Engineer: The target is the bacterial ribosomal protein S18 acetylase RimI: MENSFSIRPVTPNDMATLKSLILGLAEHERRPQDVTGTEDEMRHWLFDRKIATALFAELDGQPIGYAIYYPVYGSYSARGRVYIEDIYFKPEVRGKGYGTKLLAHICKKALEEGYIGLEWSALDFNTGSIDYYLKLGAEKEKGRTYFDFSKECMEKLIARVSK

The starting minibinder has 73 residues: RQVYLAPTKEEALEVALGMAARGDRYGYEEMIENVLSPELAARFDPLFAPDITPEERQELVEVLREVAEARLQ

Where does it sit?

Analyst: Its N-terminal strand pairs with the target's strand at Glu85 to Ile87. The next loop passes target Arg94 to Gly99, and two binder helices meet target Asn126 to Tyr132. The structures are computed, and every verdict on binding is a prediction from the modeled interface, not a measurement.

Engineer: With that design as the reference, how do the binder replacements K9P and V15I fare?

Analyst: The candidate ranks lower and has no reliable pose. In the reference, binder Lys9 forms a backbone hydrogen bond with target Gly95, and binder Val15 rests on target Gly128, Asp131 and Tyr132. Proline lacks an amide hydrogen and might disturb that bond, but neither replacement is isolated.

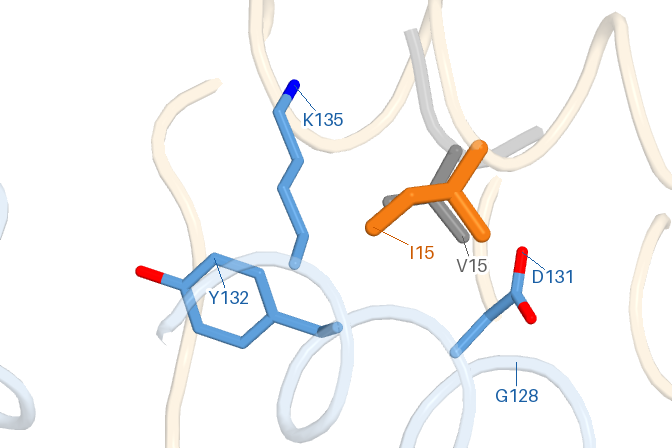
V15I near target Gly128, Asp131 and Tyr132, with the old side chain gray, the new one orange and target residues blue. These views use one predicted model apiece and draw its polar contacts as dashes; some don't hold up in repeat predictions, and the text doesn't count them.

Engineer: What about Y4L and A6W?

Analyst: A large predicted gain, making this the reference. Binder Ala6 packs only against target Arg94, while Trp6 gives up a backbone bond to target Gly97 but also reaches His28, Tyr88 and Phe89. Its broad ring plausibly suits that aromatic patch. Binder Leu4 keeps the strand pairing and target His28, losing Arg94. The credit belongs to the pair.

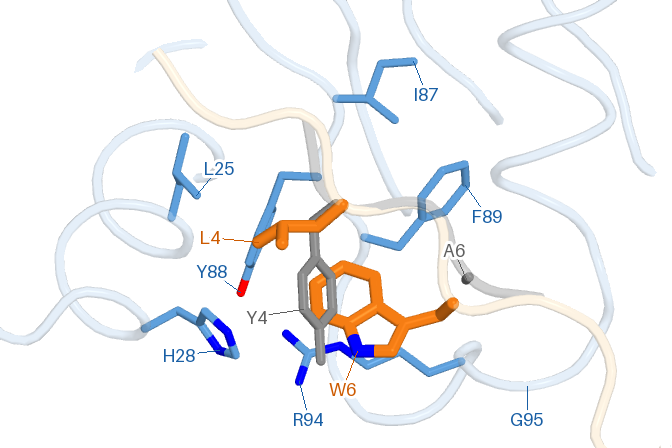
A6W and Y4L beside target His28, Tyr88, Phe89 and Arg94.

Engineer: K9R, V15F, Y26N and G27A?

Analyst: Far inferior by the score, with an uncertain placement. Binder Gly27 bonds through its backbone to target Thr127, and binder Val15 lies against target Gly128. Added bulk could crowd either spot.

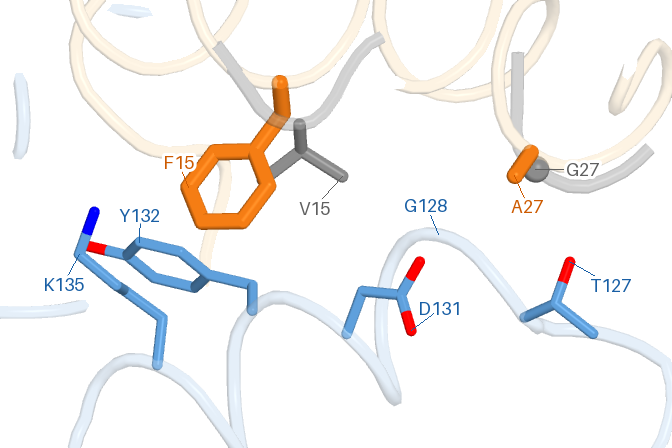
V15F and G27A near target Thr127, Gly128 and Tyr132.

Engineer: Suppose we take W6D with M19A.

Analyst: That is expected to hurt badly. Binder Asp6 hydrogen-bonds to the target backbone from Gly95 to Tyr98 but abandons His28, Tyr88 and Phe89. Binder Ala19 loses methionine's contacts with target Thr127 and Asp131. The new polar bonds apparently cannot repay the lost packing.

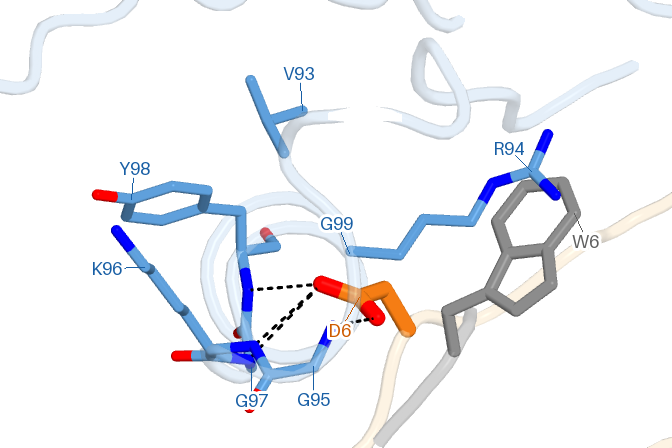
W6D beside the target stretch from Arg94 to Gly99.

Engineer: And K9L with M19T?

Analyst: A predicted loss. Binder Leu9 retains the backbone bond to target Gly95 but not the packing, and binder Thr19 only grazes the helix that methionine rests on. Either thinner contact could be responsible.

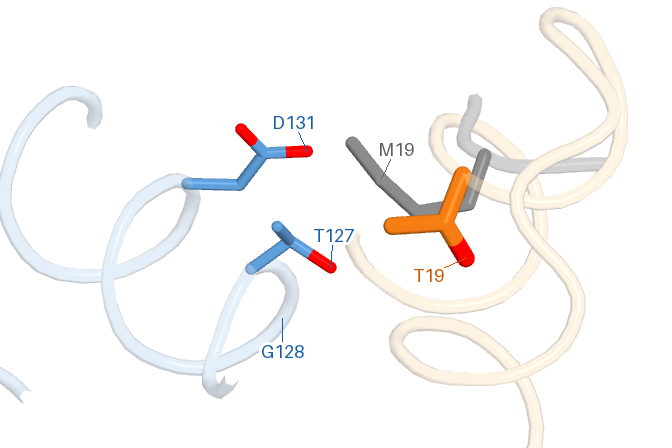
M19T near target Thr127, Gly128 and Asp131.

Engineer: How about R1K, V3S, D24S and E30A?

Analyst: The set is computed to be very unfavorable, and no trustworthy pose emerges. Binder Val3 sits against target Ile84, Ile87 and Trp120, a greasy site ill suited to serine. Alanine also cannot make the side-chain hydrogen bonds of binder Glu30 to target Gly128 and Ser129. Both are plausible causes.

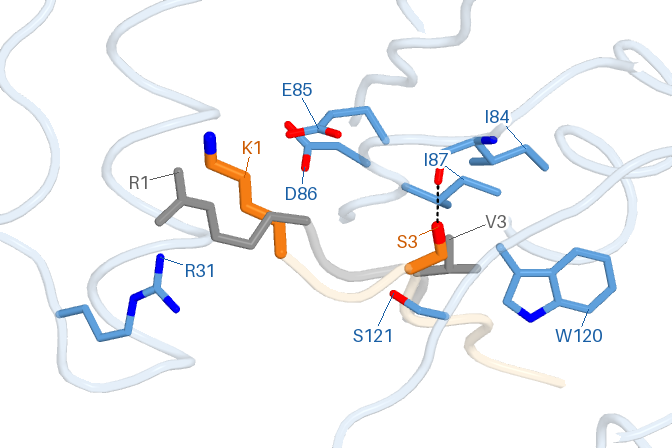
V3S and R1K near target Ile84, Glu85, Ile87 and Trp120.

Engineer: What do R1Q and Y26D do?

Analyst: The ranking is essentially unchanged, so the reference stays. Binder Gln1 adds hydrogen bonds to target Glu85, and binder Asp26 settles against target Phe125, which tyrosine only brushes. Meanwhile binder Gln2 gains target Asn126 but loses Leu25 and Asp86, so the changes may cancel.

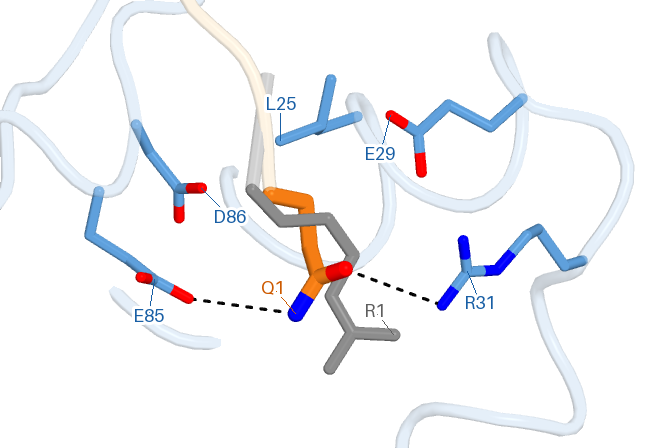
R1Q beside target Glu85 and Asp86.

Engineer: V3I, L5I, M19R and E30S?

Analyst: This candidate ranks far lower and cannot be placed with confidence. In the reference, binder Leu5 nestles among target Ile87, Gly99, Leu103, Tyr132 and Tyr133. Isoleucine branches nearer the backbone and might fit poorly, though the Glu30 side chain is lost too.

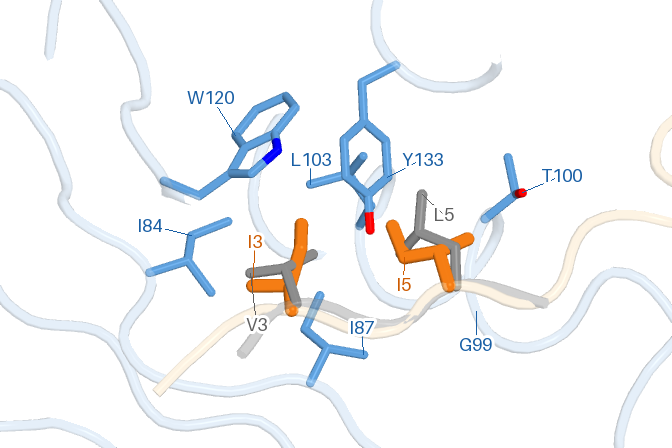
L5I and V3I among target Ile84, Ile87, Leu103 and Tyr133.

Engineer: Take K9A and E30Q.

Analyst: They are expected to hurt. Binder Ala9 keeps only the backbone bond to target Gly95. Binder Gln30 preserves the hydrogen bonds to target Gly128 and Ser129 but packs less. Glutamate's charge may matter, since backbone amides at the start of a helix welcome an anion.

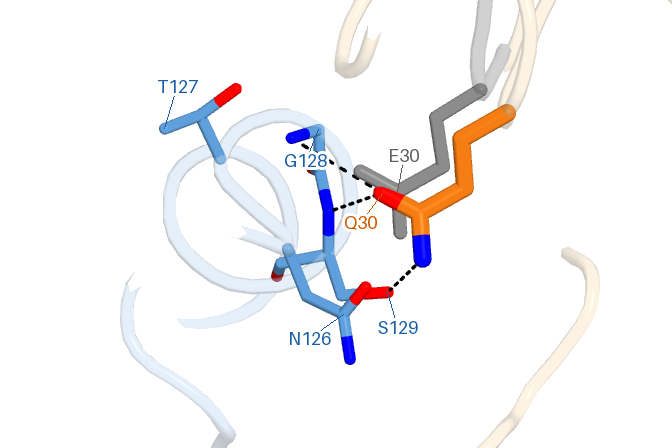
E30Q beside target Asn126, Gly128 and Ser129.

Engineer: What happens with V3F and E11W?

Analyst: A large predicted loss, with the binding mode unresolved. Phenylalanine may overfill the site of binder Val3, and tryptophan gives up the carboxylate with which binder Glu11 hydrogen-bonds to target Tyr132.

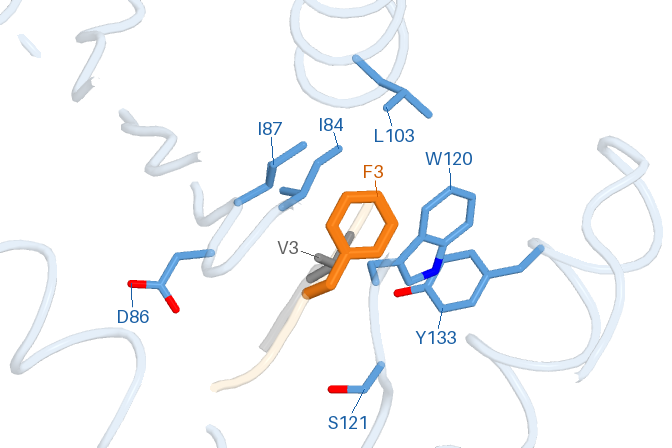
V3F near target Ile84, Ile87 and Trp120.

Engineer: R1Q, L4I, Y26E and E30Q?

Analyst: By the score, much inferior. Binder Ile4 still pairs with the strand but loses target His28. Binder Gln30 here holds only target Asn126, letting go of Gly128 and Ser129. Those losses seem likelier causes than binder Gln1 and Glu26, which both maintain contact.

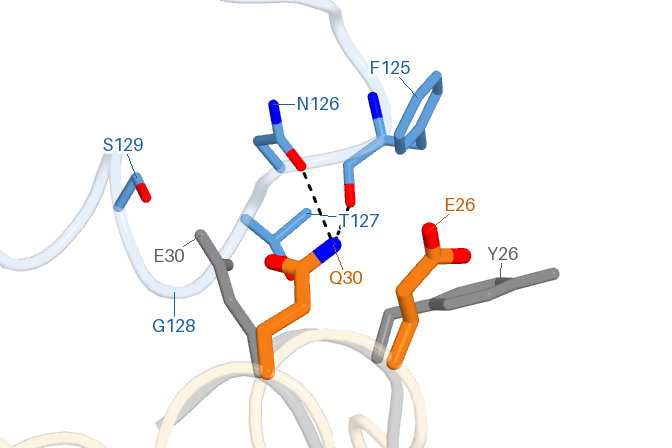
E30Q and Y26E along target Phe125 to Ser129.

Engineer: Consider W6Q, P7S, V15L and M31L.

Analyst: They are computed to be strongly unfavorable, and the pose is doubtful. Losing the binder's Trp6 ring is one suspect, but the replacements also alter binder Pro7 and Val15 against target Tyr132, and binder Met31 against target Gly128 and Ser129.

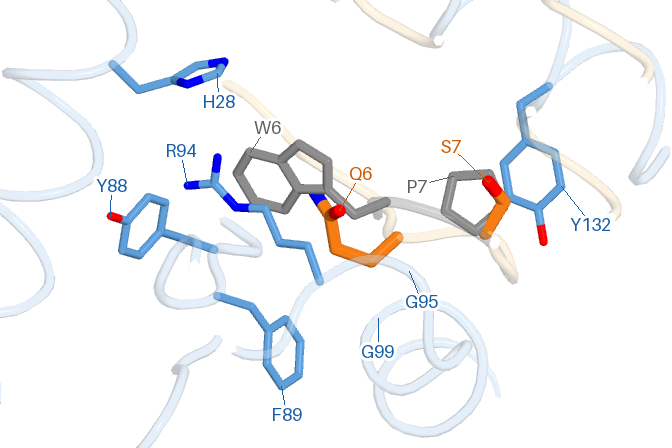
W6Q and P7S near target His28, Tyr88, Phe89 and Tyr132.

Engineer: Q2N, T8F and E11W?

Analyst: The candidate falls far lower in rank. The shorter binder Asn2 keeps its strand pairing and adds polar bonds, but loses target Leu25 and Asp86. Binder Trp11 touches target Tyr132 without glutamate's hydrogen bond. New packing by binder Phe8 on target Lys96 and Gly97 apparently does not compensate.

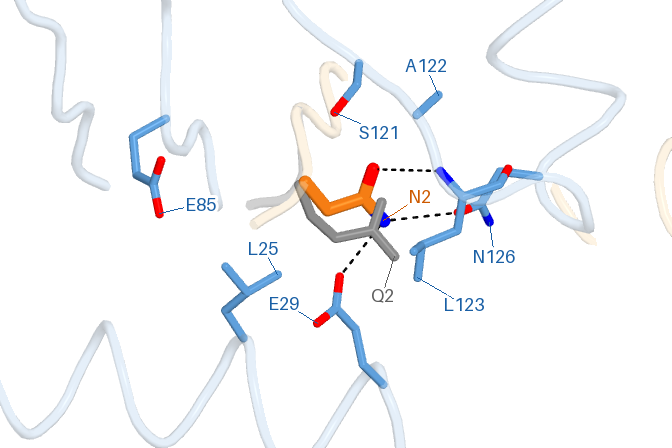
Q2N among target Leu25, Glu29, Leu123 and Asn126.

Engineer: Where do L4F, D24S and Y26N land?

Analyst: Inferior by the score. Binder Phe4 adds target Leu25, and binder Asn26 bonds to the backbone of target Phe125. However, binder Ser24 loses aspartate's hydrogen bond to target Thr127, and binder Met19 leaves that residue too. A looser hold there may outweigh the additions.

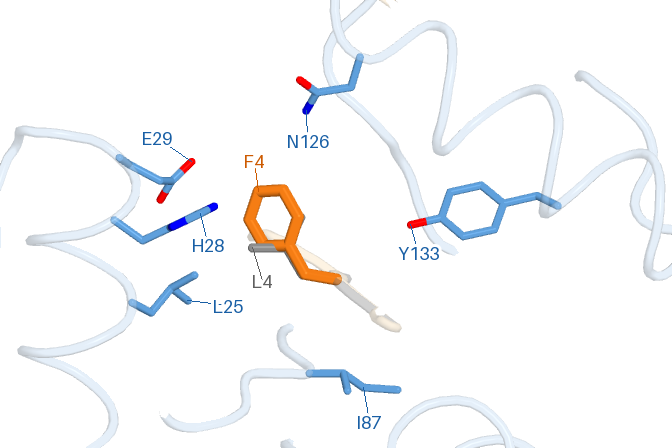
L4F near target Leu25, His28 and Ile87.

Engineer: And Q2G with W6D?

Analyst: The predicted loss is large. Binder Gly2 keeps the backbone bonds but has no side chain for target Leu25, Glu29 and Leu123. Binder Asp6 again trades the aromatic patch for loop hydrogen bonds, and binder Leu5 again loses its bond to target Gly99. Strand pairing alone seems insufficient.

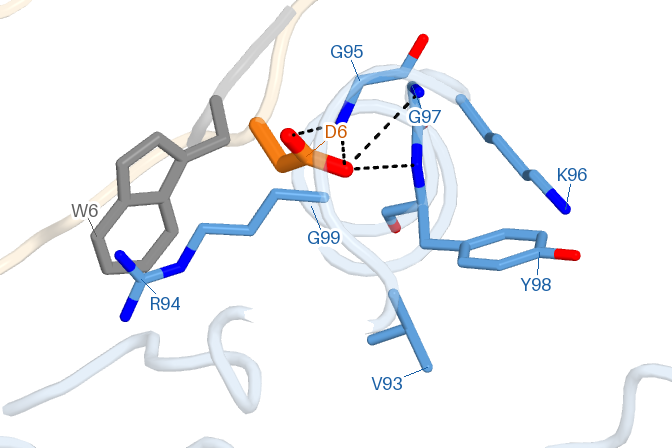
W6D near target Arg94, Gly95, Gly97 and Tyr98.

Engineer: R1Q, M19A, M31F and N34L?

Analyst: This is computed to be favorable and becomes the reference. Binder Leu34 packs against target Arg94 and Gly95, where asparagine hardly reaches. Binder Phe31 takes over methionine's place on target Gly128 and Ser129, and binder Gln1 bonds to target Glu85. Hydrophobic coverage may drive the gain, though nothing isolates it. Binder Ala19 makes no lasting contact, so methionine appears dispensable here.

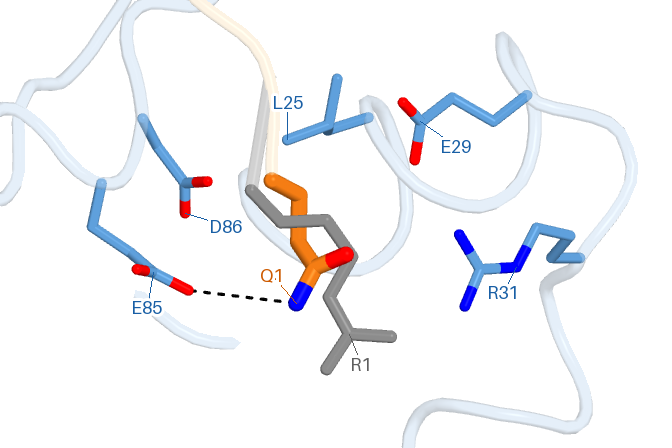
R1Q near target Arg31, Glu85 and Asp86.

Engineer: What about V15I, G18T and Y26D?

Analyst: The candidate ranks higher and is adopted as the reference. Binder Ile15 keeps target Gly128 and Tyr132 but drops Lys135, binder Asp26 touches target Phe125 as tyrosine does, and position 18 stays clear of the target. The contacts do not explain the gain. It does suggest that the earlier loss with V15I owes more to K9P, although the background differs.

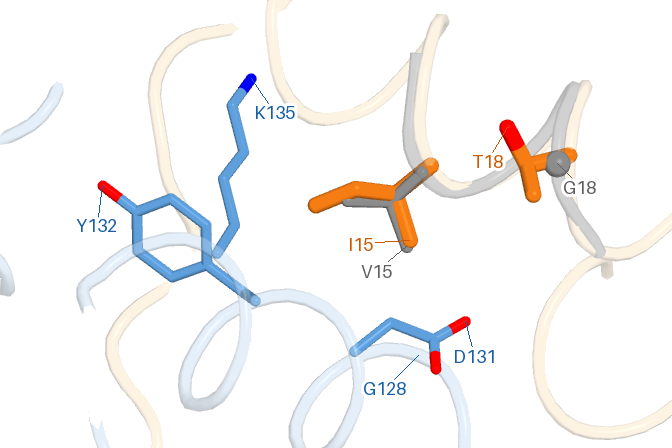
V15I and G18T near target Gly128, Tyr132 and Lys135.

Engineer: Which design is best overall?

Analyst: That one, which ranks far higher than the start and has a confidently predicted interface. It carries R1Q, Y4L, A6W, V15I, G18T, M19A, Y26D, M31F and N34L: QQVLLWPTKEEALEIALTAAARGDRDGYEEFIELVLSPELAARFDPLFAPDITPEERQELVEVLREVAEARLQ

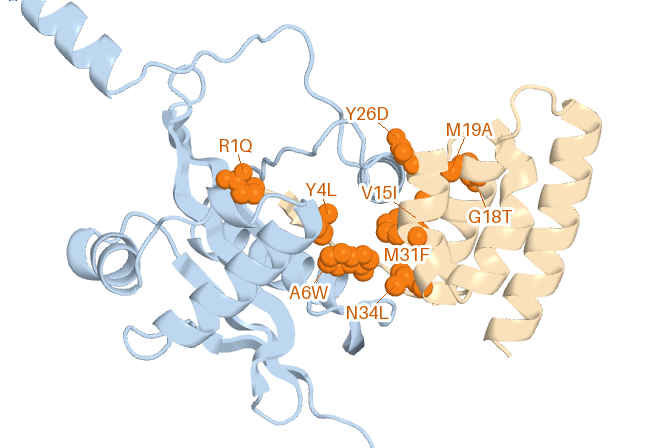
The final complex, with the target pale blue, the binder pale orange and side chains that differ from the start as orange spheres.

Engineer: So what does this target want?

Analyst: The predictions favor a binder strand paired with target Glu85 to Ile87, with Gln2 reaching target Glu29, compact hydrophobic residues at Val3 and Leu5, and Leu4 against target His28. Binder Trp6 supplies a large ring for target His28, Tyr88, Phe89 and Arg94.

Along the helices, they favor binder Lys9 against target Gly95, and binder Glu11 and Ile15 near target Tyr132. Binder Asp24 and Gly27 hydrogen-bond to target Thr127, and binder Glu30 to target Gly128 and Ser129. Hydrophobic Phe31 and Leu34 add packing, while binder positions 1, 19 and 26 look more tolerant.

They argue against a small polar residue at binder position 6, reshaping positions 3 and 5, shortening Gln2, and removing the acids at 11, 24 and 30. Each of those comes with other replacements, so the individual blame remains an inference.